# Shaping a nanobody against a bacterial DUF507 family protein

Our starting design is a nanobody modelled against a mostly helical patch of a bacterial DUF507 family protein. All the structures and binding effects we discuss are computed, not measured.

Target: MKIHPKILEKAINRLVAELVETNIVEVDRDKFVLQVKSIIEEAQREELQLIEDAKKVLKENLHLLEETGLDSARAVSLIRKKLAEERNINLNPFERMNQIAKRIMDWIMEDDEIEIYDEPYNIRKKIAHILRDAVGEQKAIEREAQRRAEEEAEKRGILIGSDDWNFIYRKYLAEVMKEKGYE

Starting nanobody: EVQVVESGGGLVQPGGSLRLSCAASGFTSTRLLQIRGWYRQAPGNQHERVAIIFSGGYREYPDSVKGRFTISRDNAKNTGYLQMNSLKSEDTAVYYCATIFLTAGLELGLYWGQGTQVTVSS

Predicted complex (target, then binder):
């Protein structure tokens, strides 16, 4: 799952406010922001790589779709799920945030320039909570945008998943983001 | 070498039943994903899918056989099955099993059996 840049920025600012500004984690603020962002972005690239790798496997075996009548979107989805299991990537966005929070905590524990003033377990849970809240907010925004797009698509006879529907969905996504104060 | 062998075909009267089996063997690597399908081909026709079971157990059938045919599998035996009930003369064909798998090395394979004849006739 890719977190919207403005939602991610708010989540990182909340991590700074609750961990760095409170001195629970004693670290250079700019270093903390850059490294946390880097860890999250790398985790997101890993998820994108799953999709690209699944598409590549299928593209190299297109004759299989013709011989079997198997739907390509379904085939990509099945391959992606198996790759995620193989690479220890949780596709549940909330559990993925727990995985990311562990990576951030591991960095905090391994960096000689960082001191901590709470139990590592408590720090990791706070990180996970903030990241999971960010995912929850994004999913609520996406759910509302999808609801609005589906209502308009039904009124106009637009096929869900078409280019026209995607345009409508992006329109409502921008509107809901503005309503929530992100634009 | 991966081998796929069908069995259980034969002659049956209209309204009768048959159970086809599809044994797969010769796998040398871990299989991450397996999909099995049953296909049939009457003389002069292109093959037609009559059942498919996905790695998670979801099953699909065309309308022509829905309610009459049931695909299943036994992973411990590397064997798939097609239960065919209420057979009709138009079900007469050579039936083929297809096995699709993804290896840990990300190799996607499709393997066909040689076919088993099903004849529905008085």
């Amino acid at each position: 799952m890719k977190i919207h840049p403005k939602i991610l920025e708010k989540a990182i600012n909340r991590l700074v406010a609750e961990l760095v500004e409170t001195n629970i984690v004693e670290v250079d603020r700019d270093k903390f922001v850059l490294q946390v962002k880097s860890i999250i972005e790398e985790a997101q690239r890993e998820e994108l790589q799953l999709i690209e790798d699944a598409k590549k496997v299928l593209k190299e075996n297109l004759h299989l779709l013709e011989e079997t009548g198997l739907d390509s979107a379904r085939a990509v989805s099945l391959i992606r799920k198996k790759l995620a299991e193989e690479r220890n990537i949780n596709l549940n966005p909330f559990e993925r945030m727990n995985q990311i929070a562990k990576r951030i905590m591991d960095w905090i524990m391994e960096d000689d320039e960082i001191e901590i003033y709470d139990e590592p377990y408590n720090i990791r849970k706070k990180i996970a909570h903030i990241l999971r809240d960010a995912v929850g907010e994004q999913k609520a925004i996406e759910r509302e945008a999808q609801r609005r797009a589906e209502e308009e698509a039904e009124k106009r006879g637009i096929l869900i998943g078409s280019d026209d529907w995607n345009f409508i969905y992006r329109k409502y996504l921008a509107e809901v983001m503005k309503e929530k104060g992100y634009e | 070498e991966v081998q796929v062998v069908e069995s259980g075909g034969g002659l049956v009267q209209p309204g009768g039943s048959l159970r086809l089996s599809c044994a797969a063997s010769g796998f040398t690597s871990t299989r991450l994903l397996q999909i099995r399908g049953w296909y049939r081909q009457a003389p002069g026709n292109q093959h037609e899918r009559v059942a498919i079971i996905f790695s998670g157990g979801y099953r699909e059938y065309p309308d022509s056989v829905k309610g009459r045919f049931t695909i299943s599998r036994d992973n411990a035996k590397n064997t798939g099955y097609l239960q065919m009930n209420s057979l009709k003369s138009e079900d007469t064909a050579v039936y083929y099993c297809a096995t699709i798998f993804l290896t840990a090395g990300l190799e996607l394979g499709l393997y066909w059996g040689q076919g088993t004849q099903v004849t529905v006739s008085s």

Numbering runs sequentially along each chain, without an antibody scheme. The binder's CDR3 lays Ile100, Leu102, Leu106, Leu108 and Leu110 across a surface that includes target Val57, Leu64, Ile79 and Leu83. In CDR1, Leu33 meets target Leu78 and Lys82. In CDR2, Phe54 covers target Leu70, Arg74 and Leu78, while Glu60 pairs with that arginine. Framework residues hydrogen-bond to target Glu67 through Gly69.

Each trial mutates the best design so far, which we call the template.

## Trial 1: G56D

How does G56D compare with the template in predicted affinity?

Result: It outperforms the template. Binder Gly56 has no steady contact, whereas aspartate forms a salt bridge with target Arg74 and rests against Leu78. Binder Tyr58 also settles against the arginine. The new charge pair probably explains the gain, and G56D is carried forward.

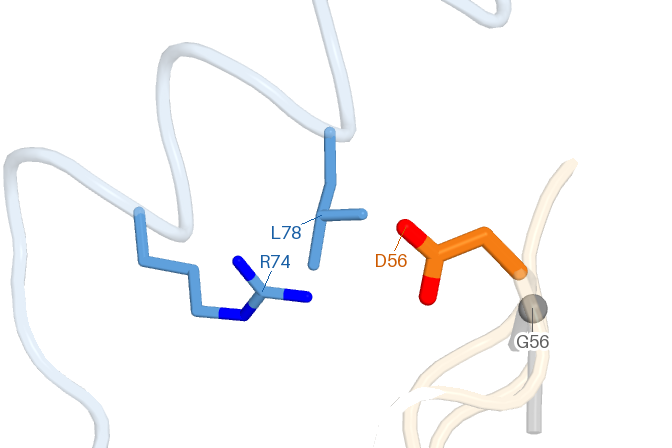
G56D beside target Arg74 and Leu78, with the old residue gray, the new one orange and the target's residues blue. The close-ups each come from a single predicted structure, whose polar contacts are dashed; some don't hold up in repeat predictions, and the text doesn't count them.

## Trial 2: Q34I+F54Y

Is Q34I+F54Y favourable or unfavourable for predicted binding?

Result: Favourable, and both mutations join the template. Binder Tyr54 keeps the ring's contacts and adds a hydrogen bond to the backbone of target Asp71. Binder Ile52 and Ile100 now reach target Leu70. The hydroxyl is a tempting explanation, but Q34I could contribute indirectly, despite making no steady contact before or after.

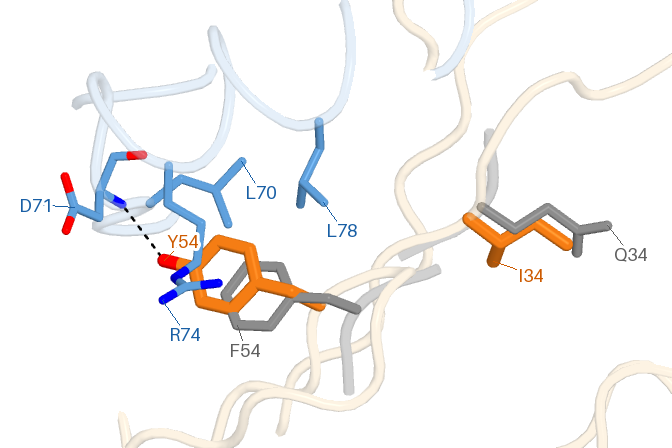
Q34I+F54Y, with target Leu70, Asp71, Arg74 and Leu78.

## Trial 3: Y54N+D56L

Is Y54N+D56L predicted to bind less well than the template?

Result: Yes, far less well. This variant cannot be placed reliably on the target, so its contacts are unknown. Removing both the ring and the negative charge beside target Arg74 plausibly undoes the grip of CDR2.

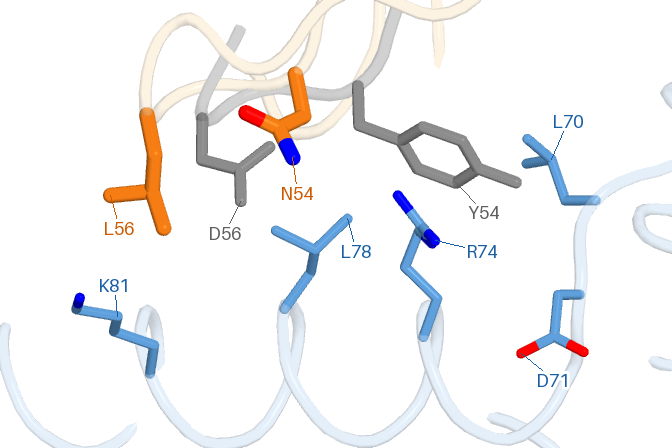
Y54N+D56L, with target Leu70, Asp71, Arg74 and Leu78.

## Trial 4: S55W+L102R

Is S55W+L102R deleterious to modelled binding?

Result: Yes, strongly. Binder Ser55 only grazes target Leu78, while tryptophan spreads over Leu78, Lys81 and Lys82. Binder position 102 exchanges nonpolar contacts with target Val57 and Ile79 for a salt bridge to Glu86. That may be a poor trade, though the bulky tryptophan could also be responsible.

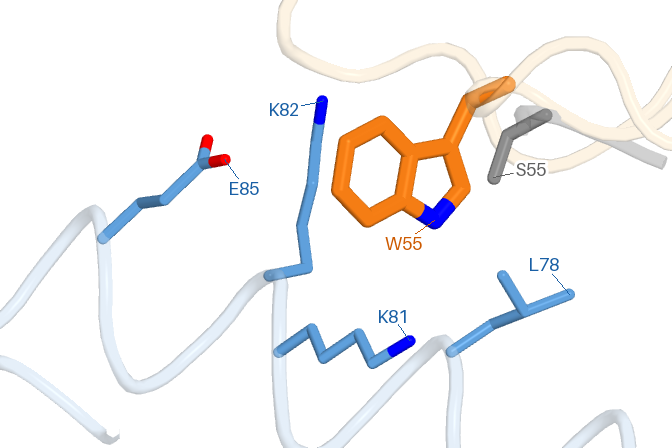
S55W, with target Leu78, Lys81, Lys82 and Glu85.

## Trial 5: L32Y+I52Y

Where does L32Y+I52Y stand against the template in computed affinity?

Result: It falls far short. Binder Tyr32 hydrogen-bonds to target Glu86 but lacks leucine's backbone bond to Lys82. Binder position 52 leaves target Leu70 to touch and hydrogen-bond with Thr68, and binder Tyr54 loses its bond to target Asp71. The new bonds apparently fail to repay what they displace.

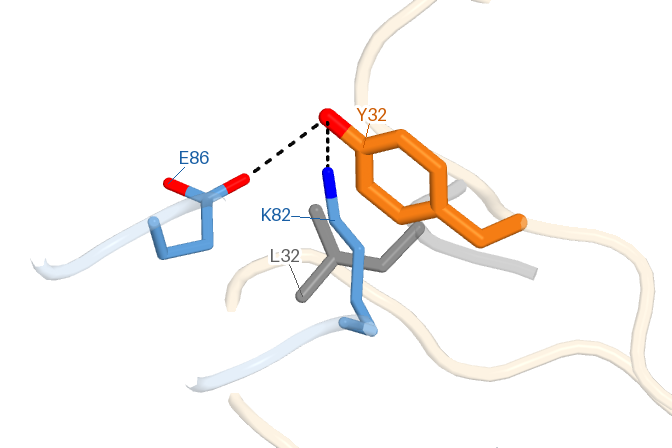
L32Y, with target Lys82 and Glu86.

## Trial 6: E60D+L106M

Would you expect E60D+L106M to be favourable or unfavourable?

Result: Neither; the prediction looks neutral, and the template stays. Shortening binder Glu60 removes a close approach to the like-charged target Asp71. Binder Met106 retains target Leu83 and adds Val57, but binder Arg49 loses its hydrogen bond to target Gly69. These changes may cancel, or each may matter little.

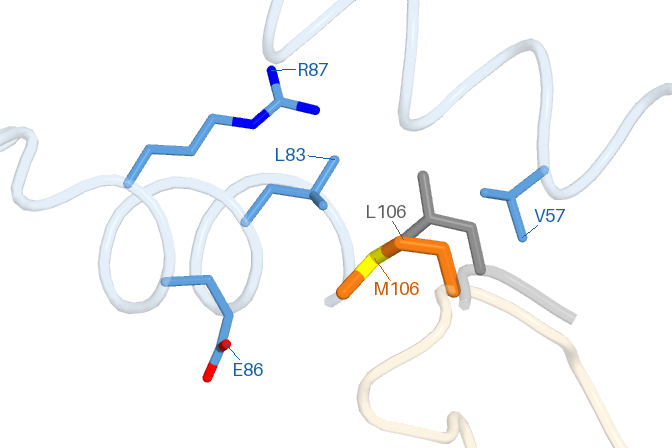
L106M, with target Val57, Leu83, Glu86 and Arg87.

## Trial 7: I52N+G109W

Does I52N+G109W bind less well than the template, as modelled?

Result: Yes, much less well. Binder Ile52 lies against target Leu70, whereas asparagine merely brushes Thr68. Binder Gly109 skims target Leu64, and tryptophan finds no steady partner. Losing a nonpolar contact is one likely cost, though the mutations are not separated.

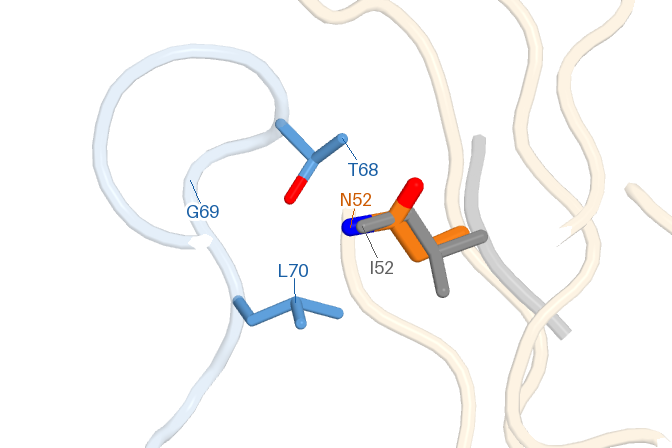
I52N, with target Thr68, Gly69 and Leu70.

## Trial 8: L32R+E60D+G109L

Is L32R+E60D+G109L deleterious to predicted binding?

Result: No, it is advantageous, and all three mutations are carried forward. Binder Arg32 gives up leucine's contact with target Glu86 and most of its hold on Lys82. That lysine instead engages the binder's Arg31 backbone and Leu33. Binder Asp60 again avoids target Asp71, while Leu109, like glycine, hardly reaches target Leu64. These contacts do not clearly explain the gain.

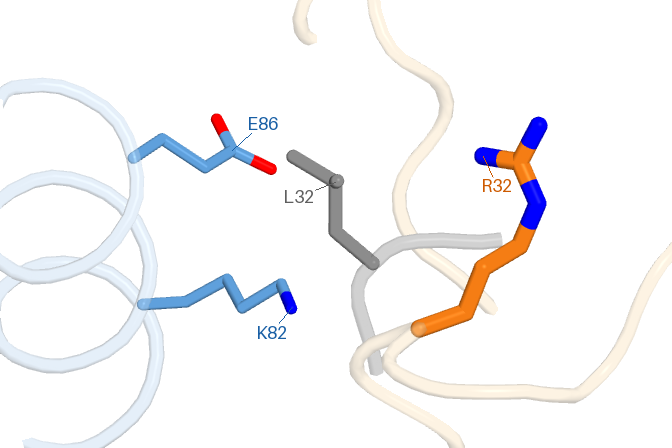
L32R, with target Lys82 and Glu86.

## Trial 9: Y54F+L110V

How does the predicted affinity of Y54F+L110V compare with the template's?

Result: It falls far below. Without its hydroxyl, binder residue 54 loses the bond to target Asp71, and it also leaves Leu70. The shorter binder Val110 keeps target Leu64 but misses Glu67 and Thr68. Binder Leu33 disengages too, suggesting that small deletions can shift the wider interface.

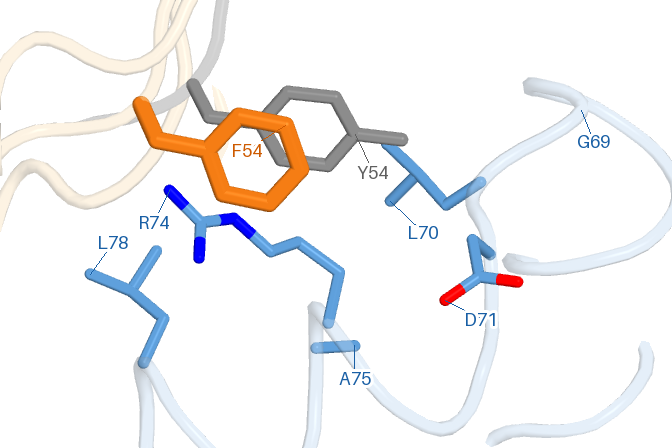
Y54F, with target Leu70, Asp71, Arg74 and Leu78.

## Trial 10: I52V+Y54W+S55N

Is I52V+Y54W+S55N favourable or unfavourable for computed binding?

Result: Very unfavourable. Binder Val52 still meets target Leu70, and binder Asn55 improves on serine's glancing contact, reaching target Leu78 and Lys82. Binder Trp54 adds target Ala75 but forfeits the Asp71 bond. Meanwhile, binder Arg31 loses its bond to target Lys82, and Leu33 leaves target Leu78 and Ile79. A bulkier CDR2 may unseat CDR1.

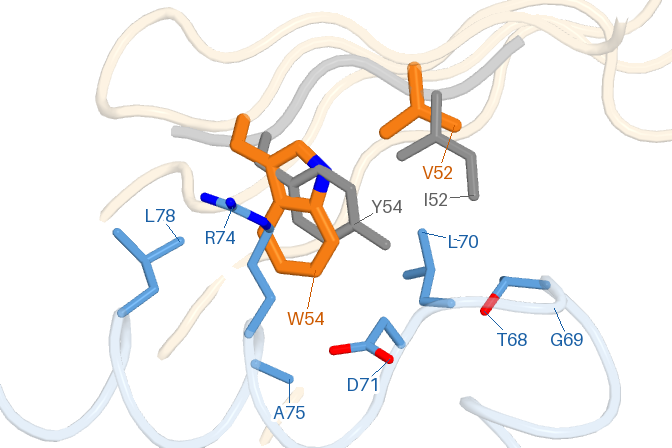
I52V+Y54W, with target Leu70, Asp71, Arg74, Ala75 and Leu78.

## Trial 11: L33I

Is L33I expected to bind less well than the template?

Result: Yes, by a wide margin. Binder Leu33 nestles among target Leu78, Ile79 and Lys82, while isoleucine only brushes the lysine. These side chains are isomers, both nonpolar, so shape is the likely cause: isoleucine branches closer to the backbone.

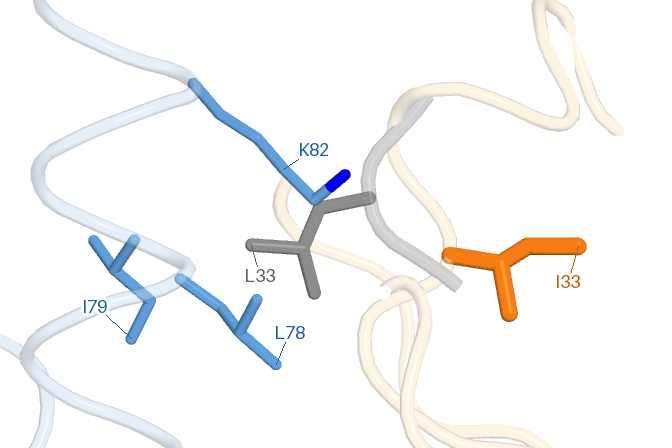
L33I, with target Leu78, Ile79 and Lys82.

## Trial 12: L33F+I100V

Is L33F+I100V deleterious to computed binding?

Result: Yes, deleterious. Binder Phe33 replaces leucine's packing with a backbone hydrogen bond to target Lys82. Binder Val100 retains target Leu64 but loses Thr68 and Leu70. Either loss of packing could account for the decline.

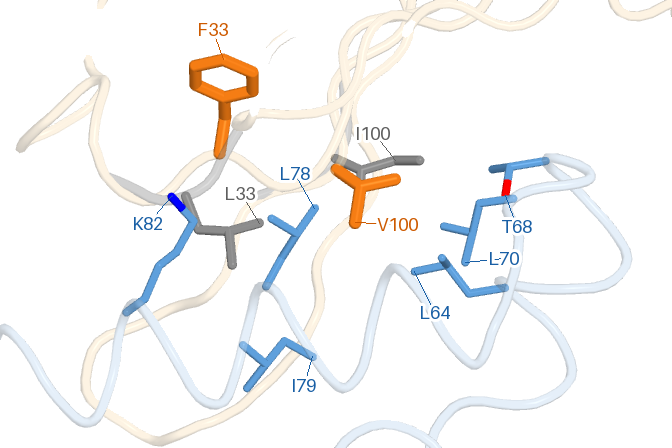
L33F+I100V, with target Leu64, Thr68, Leu70, Leu78, Ile79 and Lys82.

## Trial 13: L33M+Y54F+L102W

How does L33M+Y54F+L102W fare against the template in modelled affinity?

Result: It trails far behind. Binder Met33 keeps just a trace of contact with target Lys82, and binder Phe54 lacks the bond to target Asp71. Binder Trp102 adds target Lys82 and Leu83 to leucine's contacts, but that broader coverage does not rescue the combination.

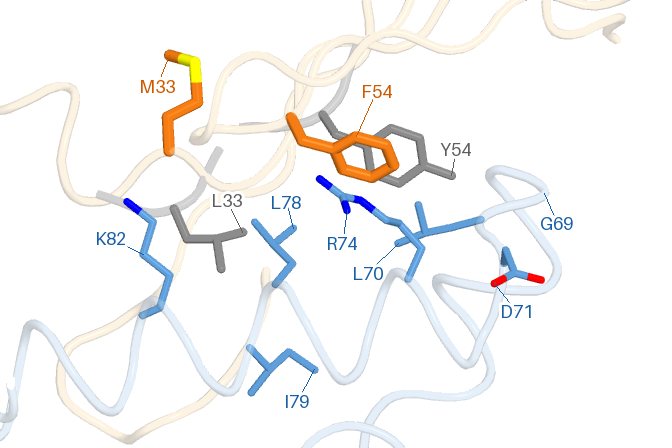
L33M+Y54F, with target Leu70, Asp71, Leu78, Ile79 and Lys82.

## Trial 14: R31D+I52F+Y58W

Is the predicted effect of R31D+I52F+Y58W favourable or unfavourable?

Result: Strongly unfavourable. Binder Phe52 keeps target Leu70 and adds Thr68, and binder Trp58, like tyrosine, lies against target Arg74. However, binder position 31 loses its backbone bond to target Lys82, and binder Leu33 loses its packing. A displaced CDR1 is a plausible cause, though we cannot assign it to one mutation.

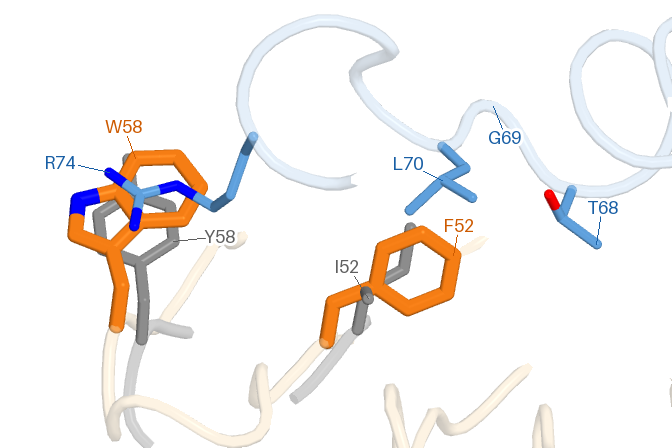
I52F+Y58W, with target Thr68, Gly69, Leu70 and Arg74.

## Trial 15: D56I

Is D56I predicted to bind less well than the template?

Result: Yes, far less well. Binder Ile56 still touches target Leu78 but cannot form aspartate's salt bridge with Arg74, and binder Leu33 again loses its contacts. Aspartate beats both glycine and isoleucine in single substitutions, which suggests that charge matters here more than bulk.

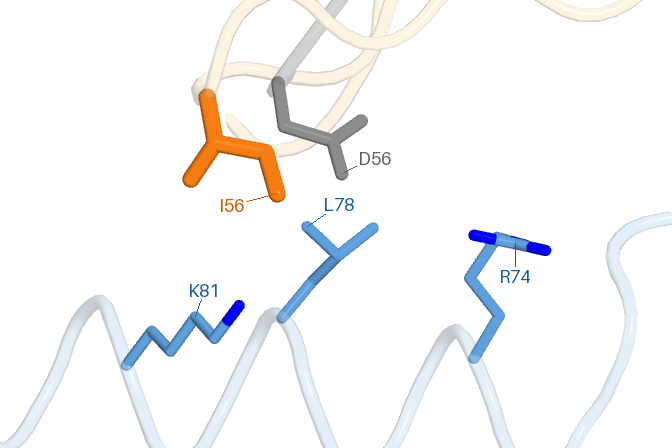
D56I, with target Arg74, Leu78 and Lys81.

## The resulting design

The best design overall comes from trial 8 and carries L32R+Q34I+F54Y+G56D+E60D+G109L. It is predicted to bind far better than the start, with moderate confidence in the modelled interface.

Final nanobody: EVQVVESGGGLVQPGGSLRLSCAASGFTSTRRLIIRGWYRQAPGNQHERVAIIYSDGYRDYPDSVKGRFTISRDNAKNTGYLQMNSLKSEDTAVYYCATIFLTAGLELLLYWGQGTQVTVSS

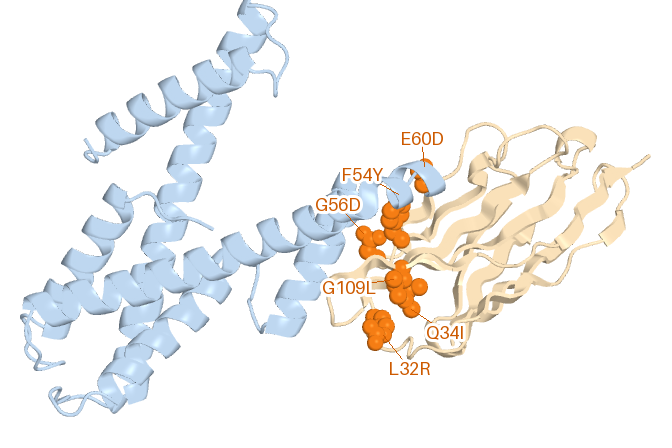
The whole final complex, with the target pale blue, the binder pale orange and the mutated side chains as orange spheres.

## What does this target want?

The predictions most clearly favour two binder residues tested alone: an acidic Asp56 facing target Arg74, and Leu33 fitted among target Leu78, Ile79 and Lys82.

Combined mutations suggest the rest. The predictions favour tyrosine at binder position 54, offering both a ring and a hydrogen bond to the backbone of target Asp71. They also favour keeping the binder's aliphatic Ile52, Ile100, Leu102 and Leu110 over target Val57, Leu64, Leu70 and Ile79. Framework Tyr39, His47 and Trp112 supply hydrogen bonds to target Glu67 and Thr68, though no trial varies them.

The same predictions argue against shortening those aliphatic side chains, making them polar, or crowding CDR2 with larger rings. New contacts deserve particular caution when they come at the expense of the binder's Leu33, Tyr54 or Asp56.